# Editing a nanobody against a DUF424 family protein

The target was a DUF424 family protein from Candidatus Woesearchaeota archaeon.

Target sequence: MRCVRSKTSCKIIYIIKIYARLLSHTMMIVKIHKCPDGRKVIAVCDPDVLGKKFEKGELQLDLTTDFYKGEEKDKDELLAEIRKGSCNVNIAGKKSVAFFVESKIIEEDNIIEVDGVPHAQAVIIMDD

Starting nanobody, numbered sequentially: EVQLVESGGGLVQAGGSLRLSCVASGITLSTYYSAWYRQPPGNERDWVATISGTNPNYADSVKGRFTVSRDNAKNTLYLQMNSLEPEDTATYYCWDLDNKIWGQGTLVTVSS

Here is the predicted structure of the unmutated complex.
Amino acid sequence: MRCVRSKTSCKIIYIIKIYARLLSHTMMIVKIHKCPDGRKVIAVCDPDVLGKKFEKGELQLDLTTDFYKGEEKDKDELLAEIRKGSCNVNIAGKKSVAFFVESKIIEEDNIIEVDGVPHAQAVIIMDD
Amino acid sequence: EVQLVESGGGLVQAGGSLRLSCVASGITLSTYYSAWYRQPPGNERDWVATISGTNPNYADSVKGRFTVSRDNAKNTLYLQMNSLEPEDTATYYCWDLDNKIWGQGTLVTVSS
């Protein structure tokens, strides 16, 4: 799995590490979008940010769209979906981003922050 | 009317370059996932490149030669194709995740 570097404050990284320790029963909102070639885009967000819009300067994180309107899944259900094949992930919220950091799918320097909400994107390449 | 319109295709010699455009009207291009596909003559449609936010990804066969980009102000997706090879001959289509629609396609022919 591979991630791209991003700019992230030390404060948001610290918050993400705290949430990583609390992940044992975290539910995330997961929407699976199928591409015509069979690849997937998986939108993942925290329940408490769904339906909100966040702005800071030129940055905008808009969770009011249908893109994020998925169903609750726990970490095992989400990992099972990711393991089915190569996908793009789009992640918003402290708990969801922390899960992907703890799972080693993204790195901390790949996270951006919009109005206190972490956001990350990555391409997951599966070798089978 | 909701549509994606590709343009910029044509006939080019091997080693040449073309820039394809995909203009969306009646909709806003997805900031989450927009992609180029191609259909070589007599073959199925294959993925070429994706842009998700500002993060591009490419099929191995085009990596290093093609560049995908998006201009949000013009609601346009671009594909810069350099060092073209005869195997790049295909009809090129754009596809948008939010609306799950295709463009009509633009033909690229690369002669040896």

All structures and binding effects reported here were predicted by computation rather than measured.

## Step 1: glycine 53 to proline

Changing glycine 53 to proline in CDR2 was, as modelled, a non-event for binding, and the starting design was retained. Glycine had grazed target Gln121; in a shifted pose, proline only grazed Leu59, Gln60 and His119. Binder Thr54 gained a contact while the framework lost some, perhaps an even trade.

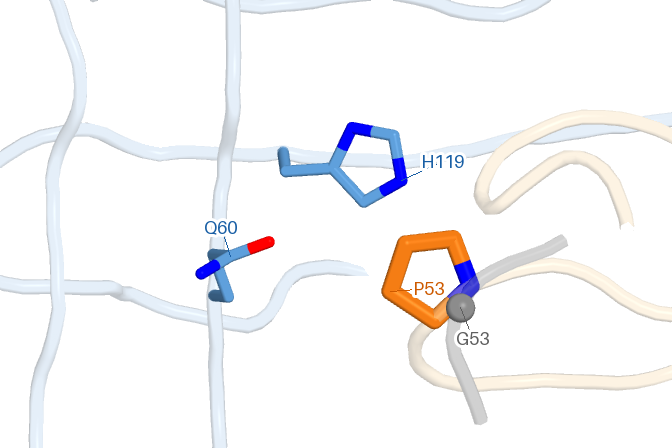
Glycine 53 to proline near target Gln60 and His119, with the old side chain gray, the new one orange and target residues blue. Throughout, dashed lines are the polar contacts of just the one model drawn; the discussion ignores those that don't recur across predictions.

## Step 2: tyrosine 33 to alanine

The model estimated that changing tyrosine 33 to alanine in CDR1 diminished binding. The ring had rested against target Cys35, Val41 and Asn88, and without it the binder could not be placed reliably. A methyl group probably left this partly hydrophobic patch uncovered.

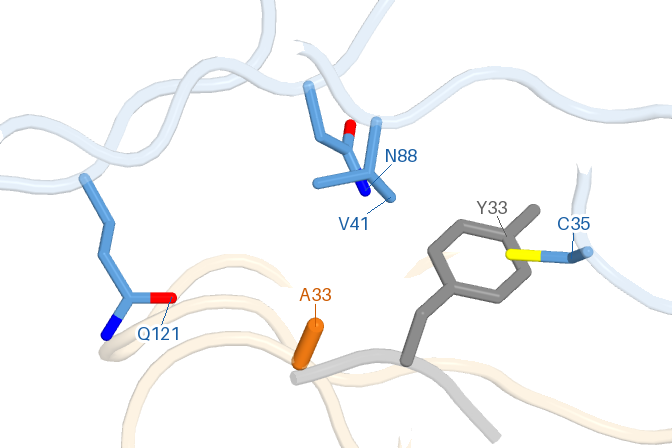
Tyrosine 33 to alanine, with target Cys35, Val41 and Asn88.

## Step 3: asparagine 55 to leucine and asparagine 57 to leucine

The predicted effect of changing asparagines 55 and 57 to leucine was favorable, and both CDR2 edits were carried forward. The asparagines had only skimmed target Gln121 and Val123, respectively. Leu55 remained marginal, near target Ala122, whereas Leu57 settled against Val123. That hydrophobic pairing could explain the gain, although neither edit was made alone.

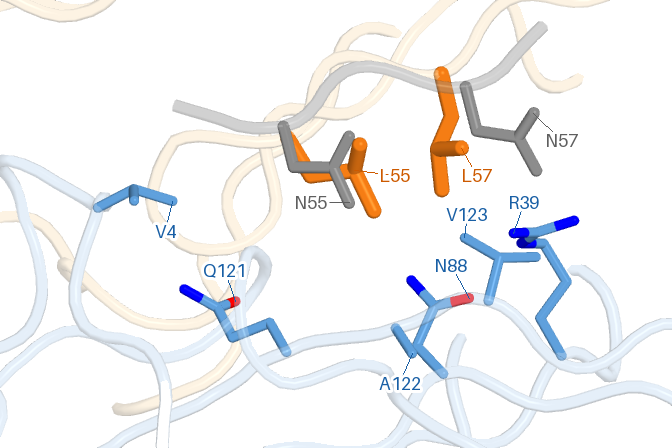
Asparagines 55 and 57 to leucine, with target Gln121, Ala122 and Val123.

## Step 4: serine 52 to asparagine

With serine 52 changed to asparagine, the complex was expected to form less readily than with the best design so far. This CDR2 serine had hydrogen-bonded to target Gln121; asparagine lay against Gln121 and bonded to His119 instead. The larger amide may have fitted this polar site less comfortably.

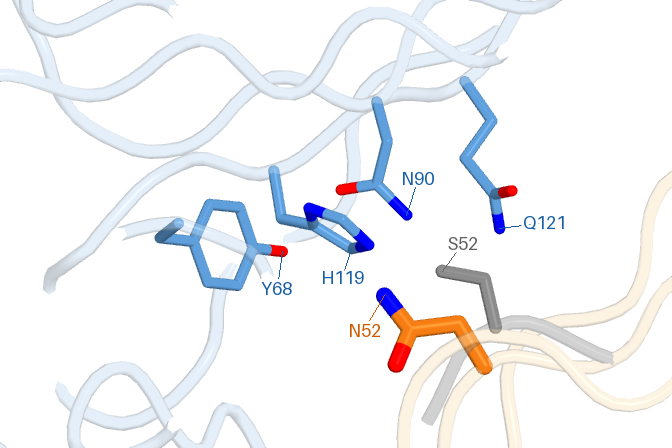
Serine 52 to asparagine, with target His119 and Gln121.

## Step 5: leucine 55 to serine

The leucine 55 to serine variant was predicted to bind about as well as the best design so far and was not kept. The pose shifted, and a faint contact with target Ala122 gave way to a hydrogen bond from the binder backbone to Gln121. A hydrophobic side chain therefore seemed dispensable here.

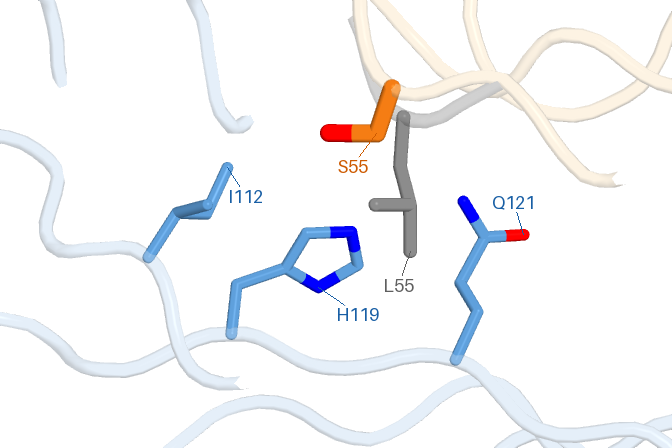
Leucine 55 to serine, with target Ile112, His119 and Gln121.

## Step 6: tyrosine 33 to methionine and leucine 97 to valine

Changing tyrosine 33 to methionine and leucine 97 to valine impaired predicted binding. In a shifted pose, Met33 met target Val41 and Phe67 but lacked tyrosine's contact with Cys35 and its hydrogen bond to Arg39. Val97, in CDR3, preserved leucine's contacts with target His33 and Phe67. This pointed toward position 33 without isolating it.

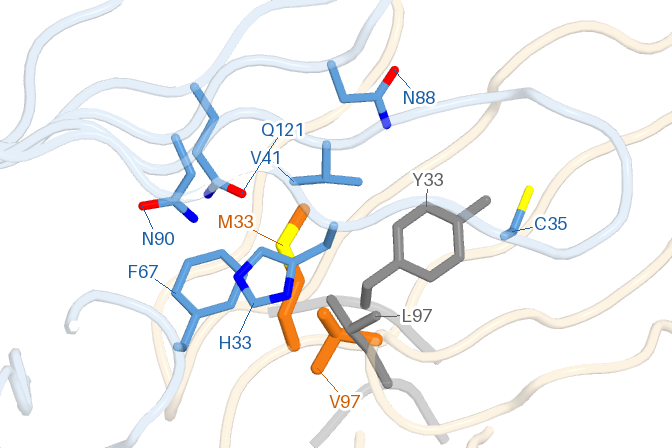
Tyrosine 33 to methionine and leucine 97 to valine, with target His33, Cys35, Val41 and Phe67.

## Step 7: tyrosine 32 to asparagine

As modelled, changing tyrosine 32 to asparagine in CDR1 was a gain for binding, and the edit was carried forward. Asparagine kept the hydrogen bonds to target Thr65 and the Asp62 backbone, and the contact with Phe67, giving up only Tyr68. Binder Tyr33 now reached Phe67, Trp47 reached Val123, and Ser52 switched its bond from Gln121 to His119. The compact amide may have let its neighbors settle better.

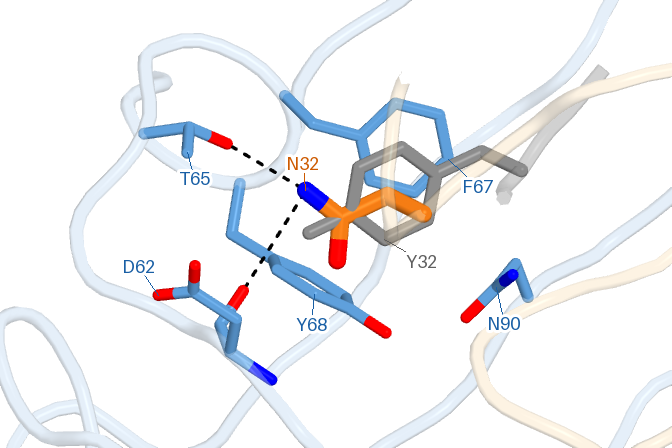
Tyrosine 32 to asparagine, with target Asp62, Thr65, Phe67 and Tyr68.

## Step 8: asparagine 32 to tyrosine and leucine 57 to glutamine

The model estimated that changing asparagine 32 to tyrosine and leucine 57 to glutamine hardly altered binding, so neither was kept. Tyr32 retained both hydrogen bonds and regained target Tyr68 as the pose shifted. Gln57 stayed against target Val123 and exchanged contacts with Gln121 and Ala122 for a hydrogen bond to Asn88, possibly offsetting the reversal at position 32.

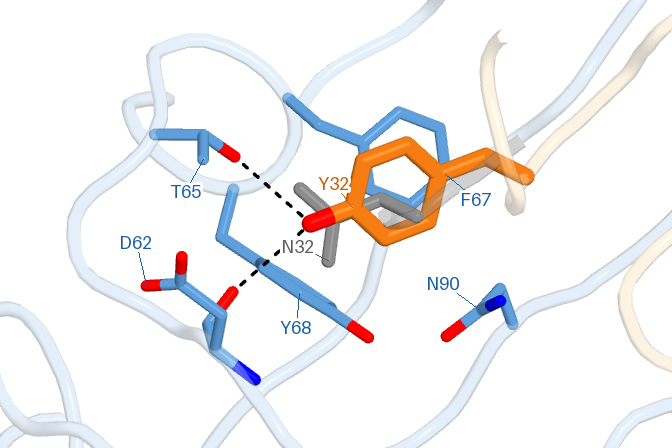
Asparagine 32 to tyrosine, with target Asp62, Thr65, Phe67 and Tyr68.

## Step 9: tyrosine 33 to glycine and serine 52 to valine

The computed effect of changing tyrosine 33 to glycine and serine 52 to valine was severely detrimental. No dependable binding arrangement emerged. Glycine removed the ring covering target Val41 and Phe67, and valine lacked the hydroxyl that had bonded to Asn90 and His119. Either loss could have contributed.

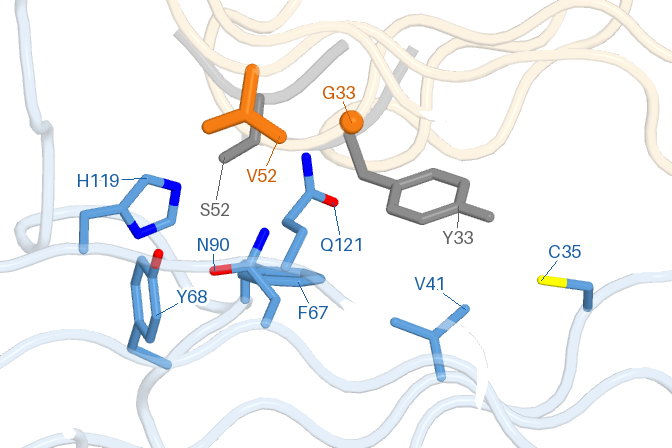
Tyrosine 33 to glycine and serine 52 to valine, with target Val41, Phe67, Asn90 and His119.

## Step 10: asparagine 32 to isoleucine and threonine 54 to arginine

With asparagine 32 changed to isoleucine and threonine 54 to arginine, the complex was expected to form less readily. Ile32 lay against target Asp62 and Phe67 but made neither of asparagine's hydrogen bonds. Arg54, in CDR2, kept threonine's contact with target Leu59 and added a salt bridge to Glu58, which apparently did not make up for the losses.

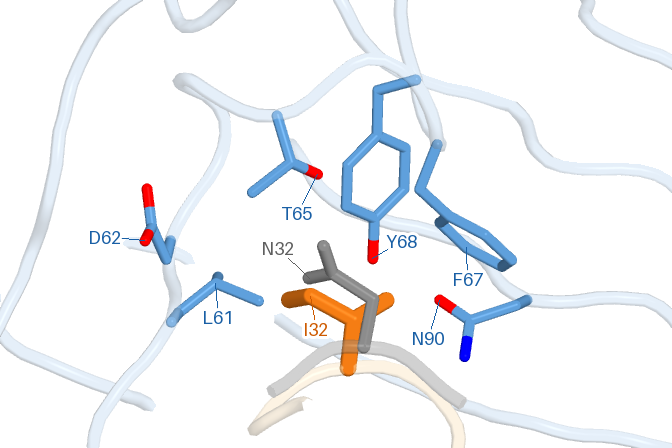
Asparagine 32 to isoleucine, with target Asp62, Thr65 and Phe67.

## Step 11: tyrosine 33 to tryptophan

The tyrosine 33 to tryptophan variant was predicted to be roughly equivalent to the best design so far, and tyrosine stayed. Tryptophan covered target Val41 and Phe67 and touched Asn88 without tyrosine's hydrogen bond. A broad aromatic surface seemed to matter more than the hydroxyl.

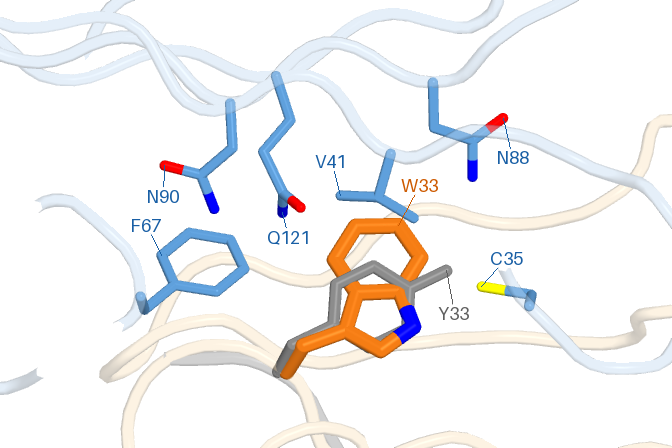
Tyrosine 33 to tryptophan, with target Val41, Phe67 and Asn88.

## Step 12: serine 52 to phenylalanine and leucine 97 to aspartate

Changing serine 52 to phenylalanine and leucine 97 to aspartate greatly impaired predicted binding, leaving the binder's placement uncertain. A bulky ring replaced the hydroxyl bonded to target Asn90 and His119, and a charge replaced the leucine nestled against His33, Val41 and Phe67. Both were plausible mismatches.

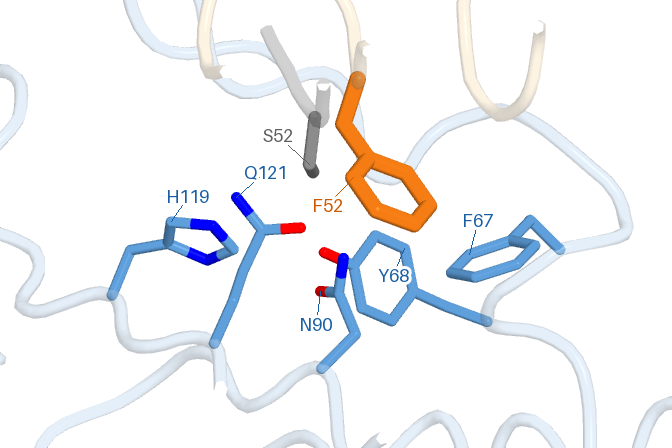
Serine 52 to phenylalanine, with target Asn90, His119 and Gln121.

## Step 13: asparagine 32 to phenylalanine and leucine 55 to histidine

As modelled, changing asparagine 32 to phenylalanine and leucine 55 to histidine was a loss for binding. Phe32 touched target Asp62, Thr65, Phe67 and Tyr68 but formed no hydrogen bonds. His55 retained most of the contacts leucine had by then acquired, including target Ile112 and His119. As with isoleucine, the missing polar group at position 32 was a likely cause.

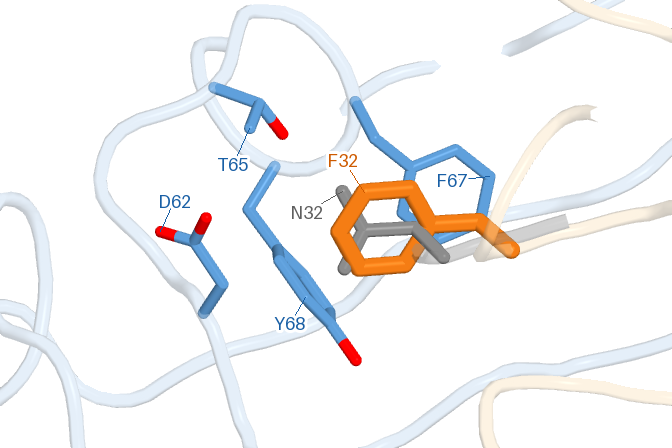
Asparagine 32 to phenylalanine, with target Asp62, Thr65, Phe67 and Tyr68.

## Step 14: leucine 97 to tyrosine and aspartate 98 to serine

The model estimated that changing leucine 97 to tyrosine and aspartate 98 to serine left binding about the same, and neither was retained. Tyr97 lost target Val41 but stayed against His33 and Phe67, adding a hydrogen bond to His33. Asp98 had merely brushed target Thr65 and Phe67, and serine made no lasting contact, so these CDR3 changes probably balanced.

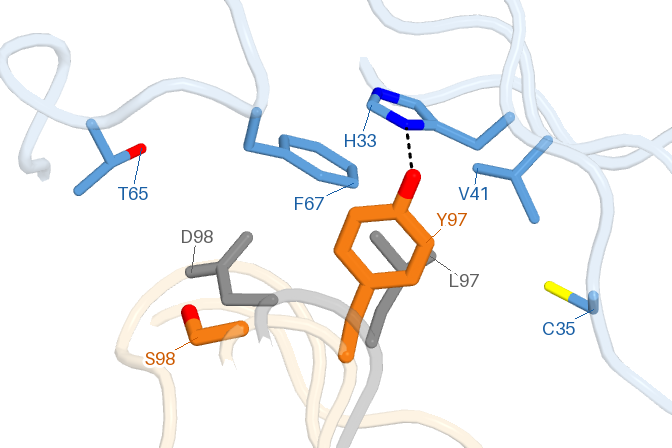
Leucine 97 to tyrosine and aspartate 98 to serine, with target His33, Val41, Thr65 and Phe67.

## Step 15: asparagine 32 to tyrosine and leucine 57 to asparagine

The predicted effect of changing asparagine 32 to tyrosine and leucine 57 to asparagine was detrimental. Tyr32 this time lacked the bond to target Thr65. Asn57 only skimmed target Val123, whereas leucine had covered Gln121 through Val123. Comparison with step 8 suggested that asparagine lacked the reach of glutamine.

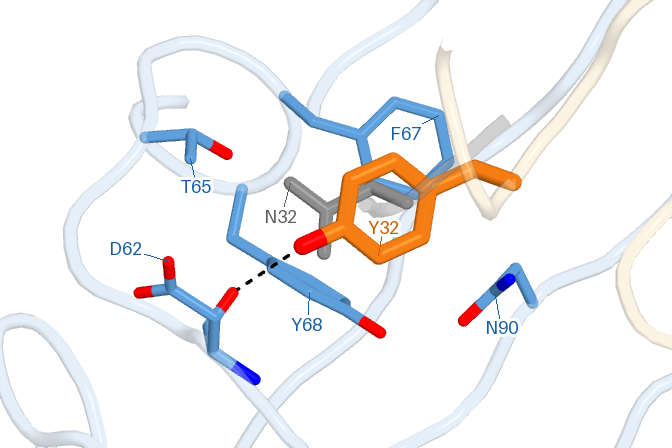
Asparagine 32 to tyrosine, with target Asp62, Thr65 and Phe67.

## Step 16: proline 56 to threonine and aspartate 98 to glutamine

With proline 56 changed to threonine and aspartate 98 to glutamine, the complex was expected to form far more readily, and both edits were carried forward. Pro56, in CDR2, had grazed target Gln121, and threonine made no stable contact. Gln98 lay against target Phe67, which aspartate had only brushed.

The pose also shifted: binder Asn32 lost its hydrogen bonds and its Phe67 contact, while Thr28 met target Gln60 and Ser30 met Leu59 and bonded to the Gln60 backbone. Freeing the loop from proline or removing a charge beside Phe67 may have helped, but the two were not separated.

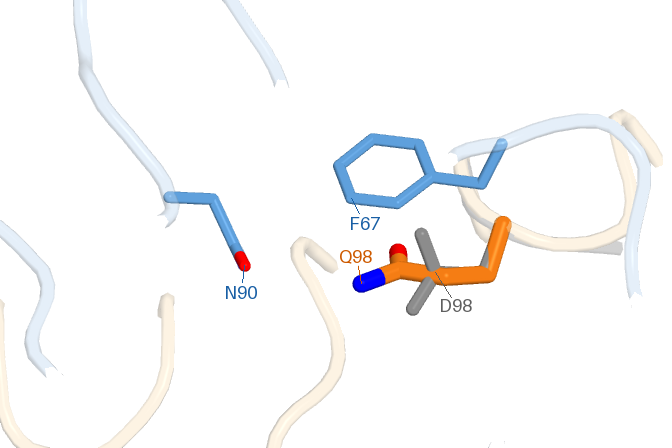
Aspartate 98 to glutamine, with target Phe67 and Asn90.

## Step 17: serine 30 to alanine and tyrosine 33 to lysine

The variant combining serine 30 to alanine with tyrosine 33 to lysine was predicted to bind far more weakly than the best design so far. It could not be positioned reliably. Alanine removed the hydroxyl at the target's Gln60 backbone, and lysine replaced the ring against Cys35, Val41 and Asn88 with a flexible, charged chain that probably suited the patch poorly.

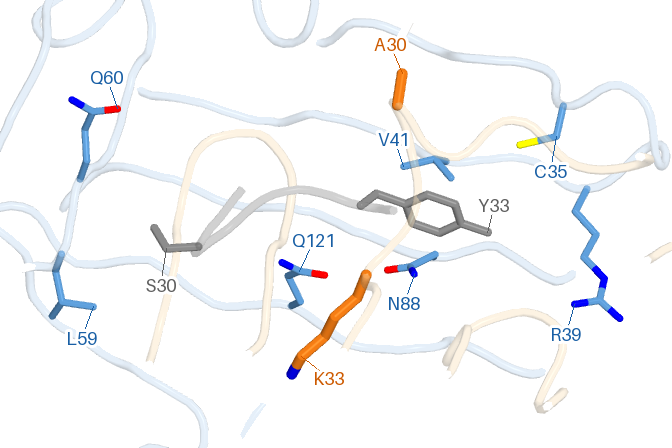
Serine 30 to alanine and tyrosine 33 to lysine, with target Cys35, Val41, Gln60 and Asn88.

## The final design and the target's preferences

The best design overall came from step 16 and carried Asn32, Leu55, Thr56, Leu57 and Gln98. Its interface was modelled with confidence, and its predicted binding far exceeded that of the starting design.

Final sequence: EVQLVESGGGLVQAGGSLRLSCVASGITLSTNYSAWYRQPPGNERDWVATISGTLTLYADSVKGRFTVSRDNAKNTLYLQMNSLEPEDTATYYCWDLQNKIWGQGTLVTVSS

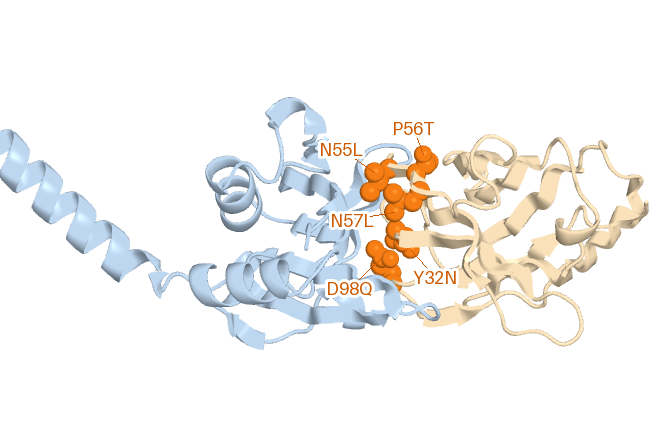
The final complex, with the target pale blue, the binder pale orange and side chains that differ from the start as orange spheres.

The predictions favored an aromatic residue at binder position 33 over target Val41 and Asn88, a small hydroxyl at 52 near Gln121, and enough reach at 57 to meet Val123. Around target Phe67, they favored leucine or tyrosine at 97 and, alongside Thr56, glutamine at 98. Position 55 tolerated leucine or serine. Hydrogen bonding at 32 appeared useful until the final pose, in which binder Ser30 and Thr31 bonded to the target's Gln60 backbone. The unedited Tyr37, Trp47, Trp95 and Trp102 covered target Cys35, Pro36, Asp37 and Arg39.

The predictions argued most directly against removing the ring at 33 or enlarging Ser52. Paired edits also cautioned against a charge at 33 or 97 and, in the earlier pose, a purely hydrophobic residue at 32.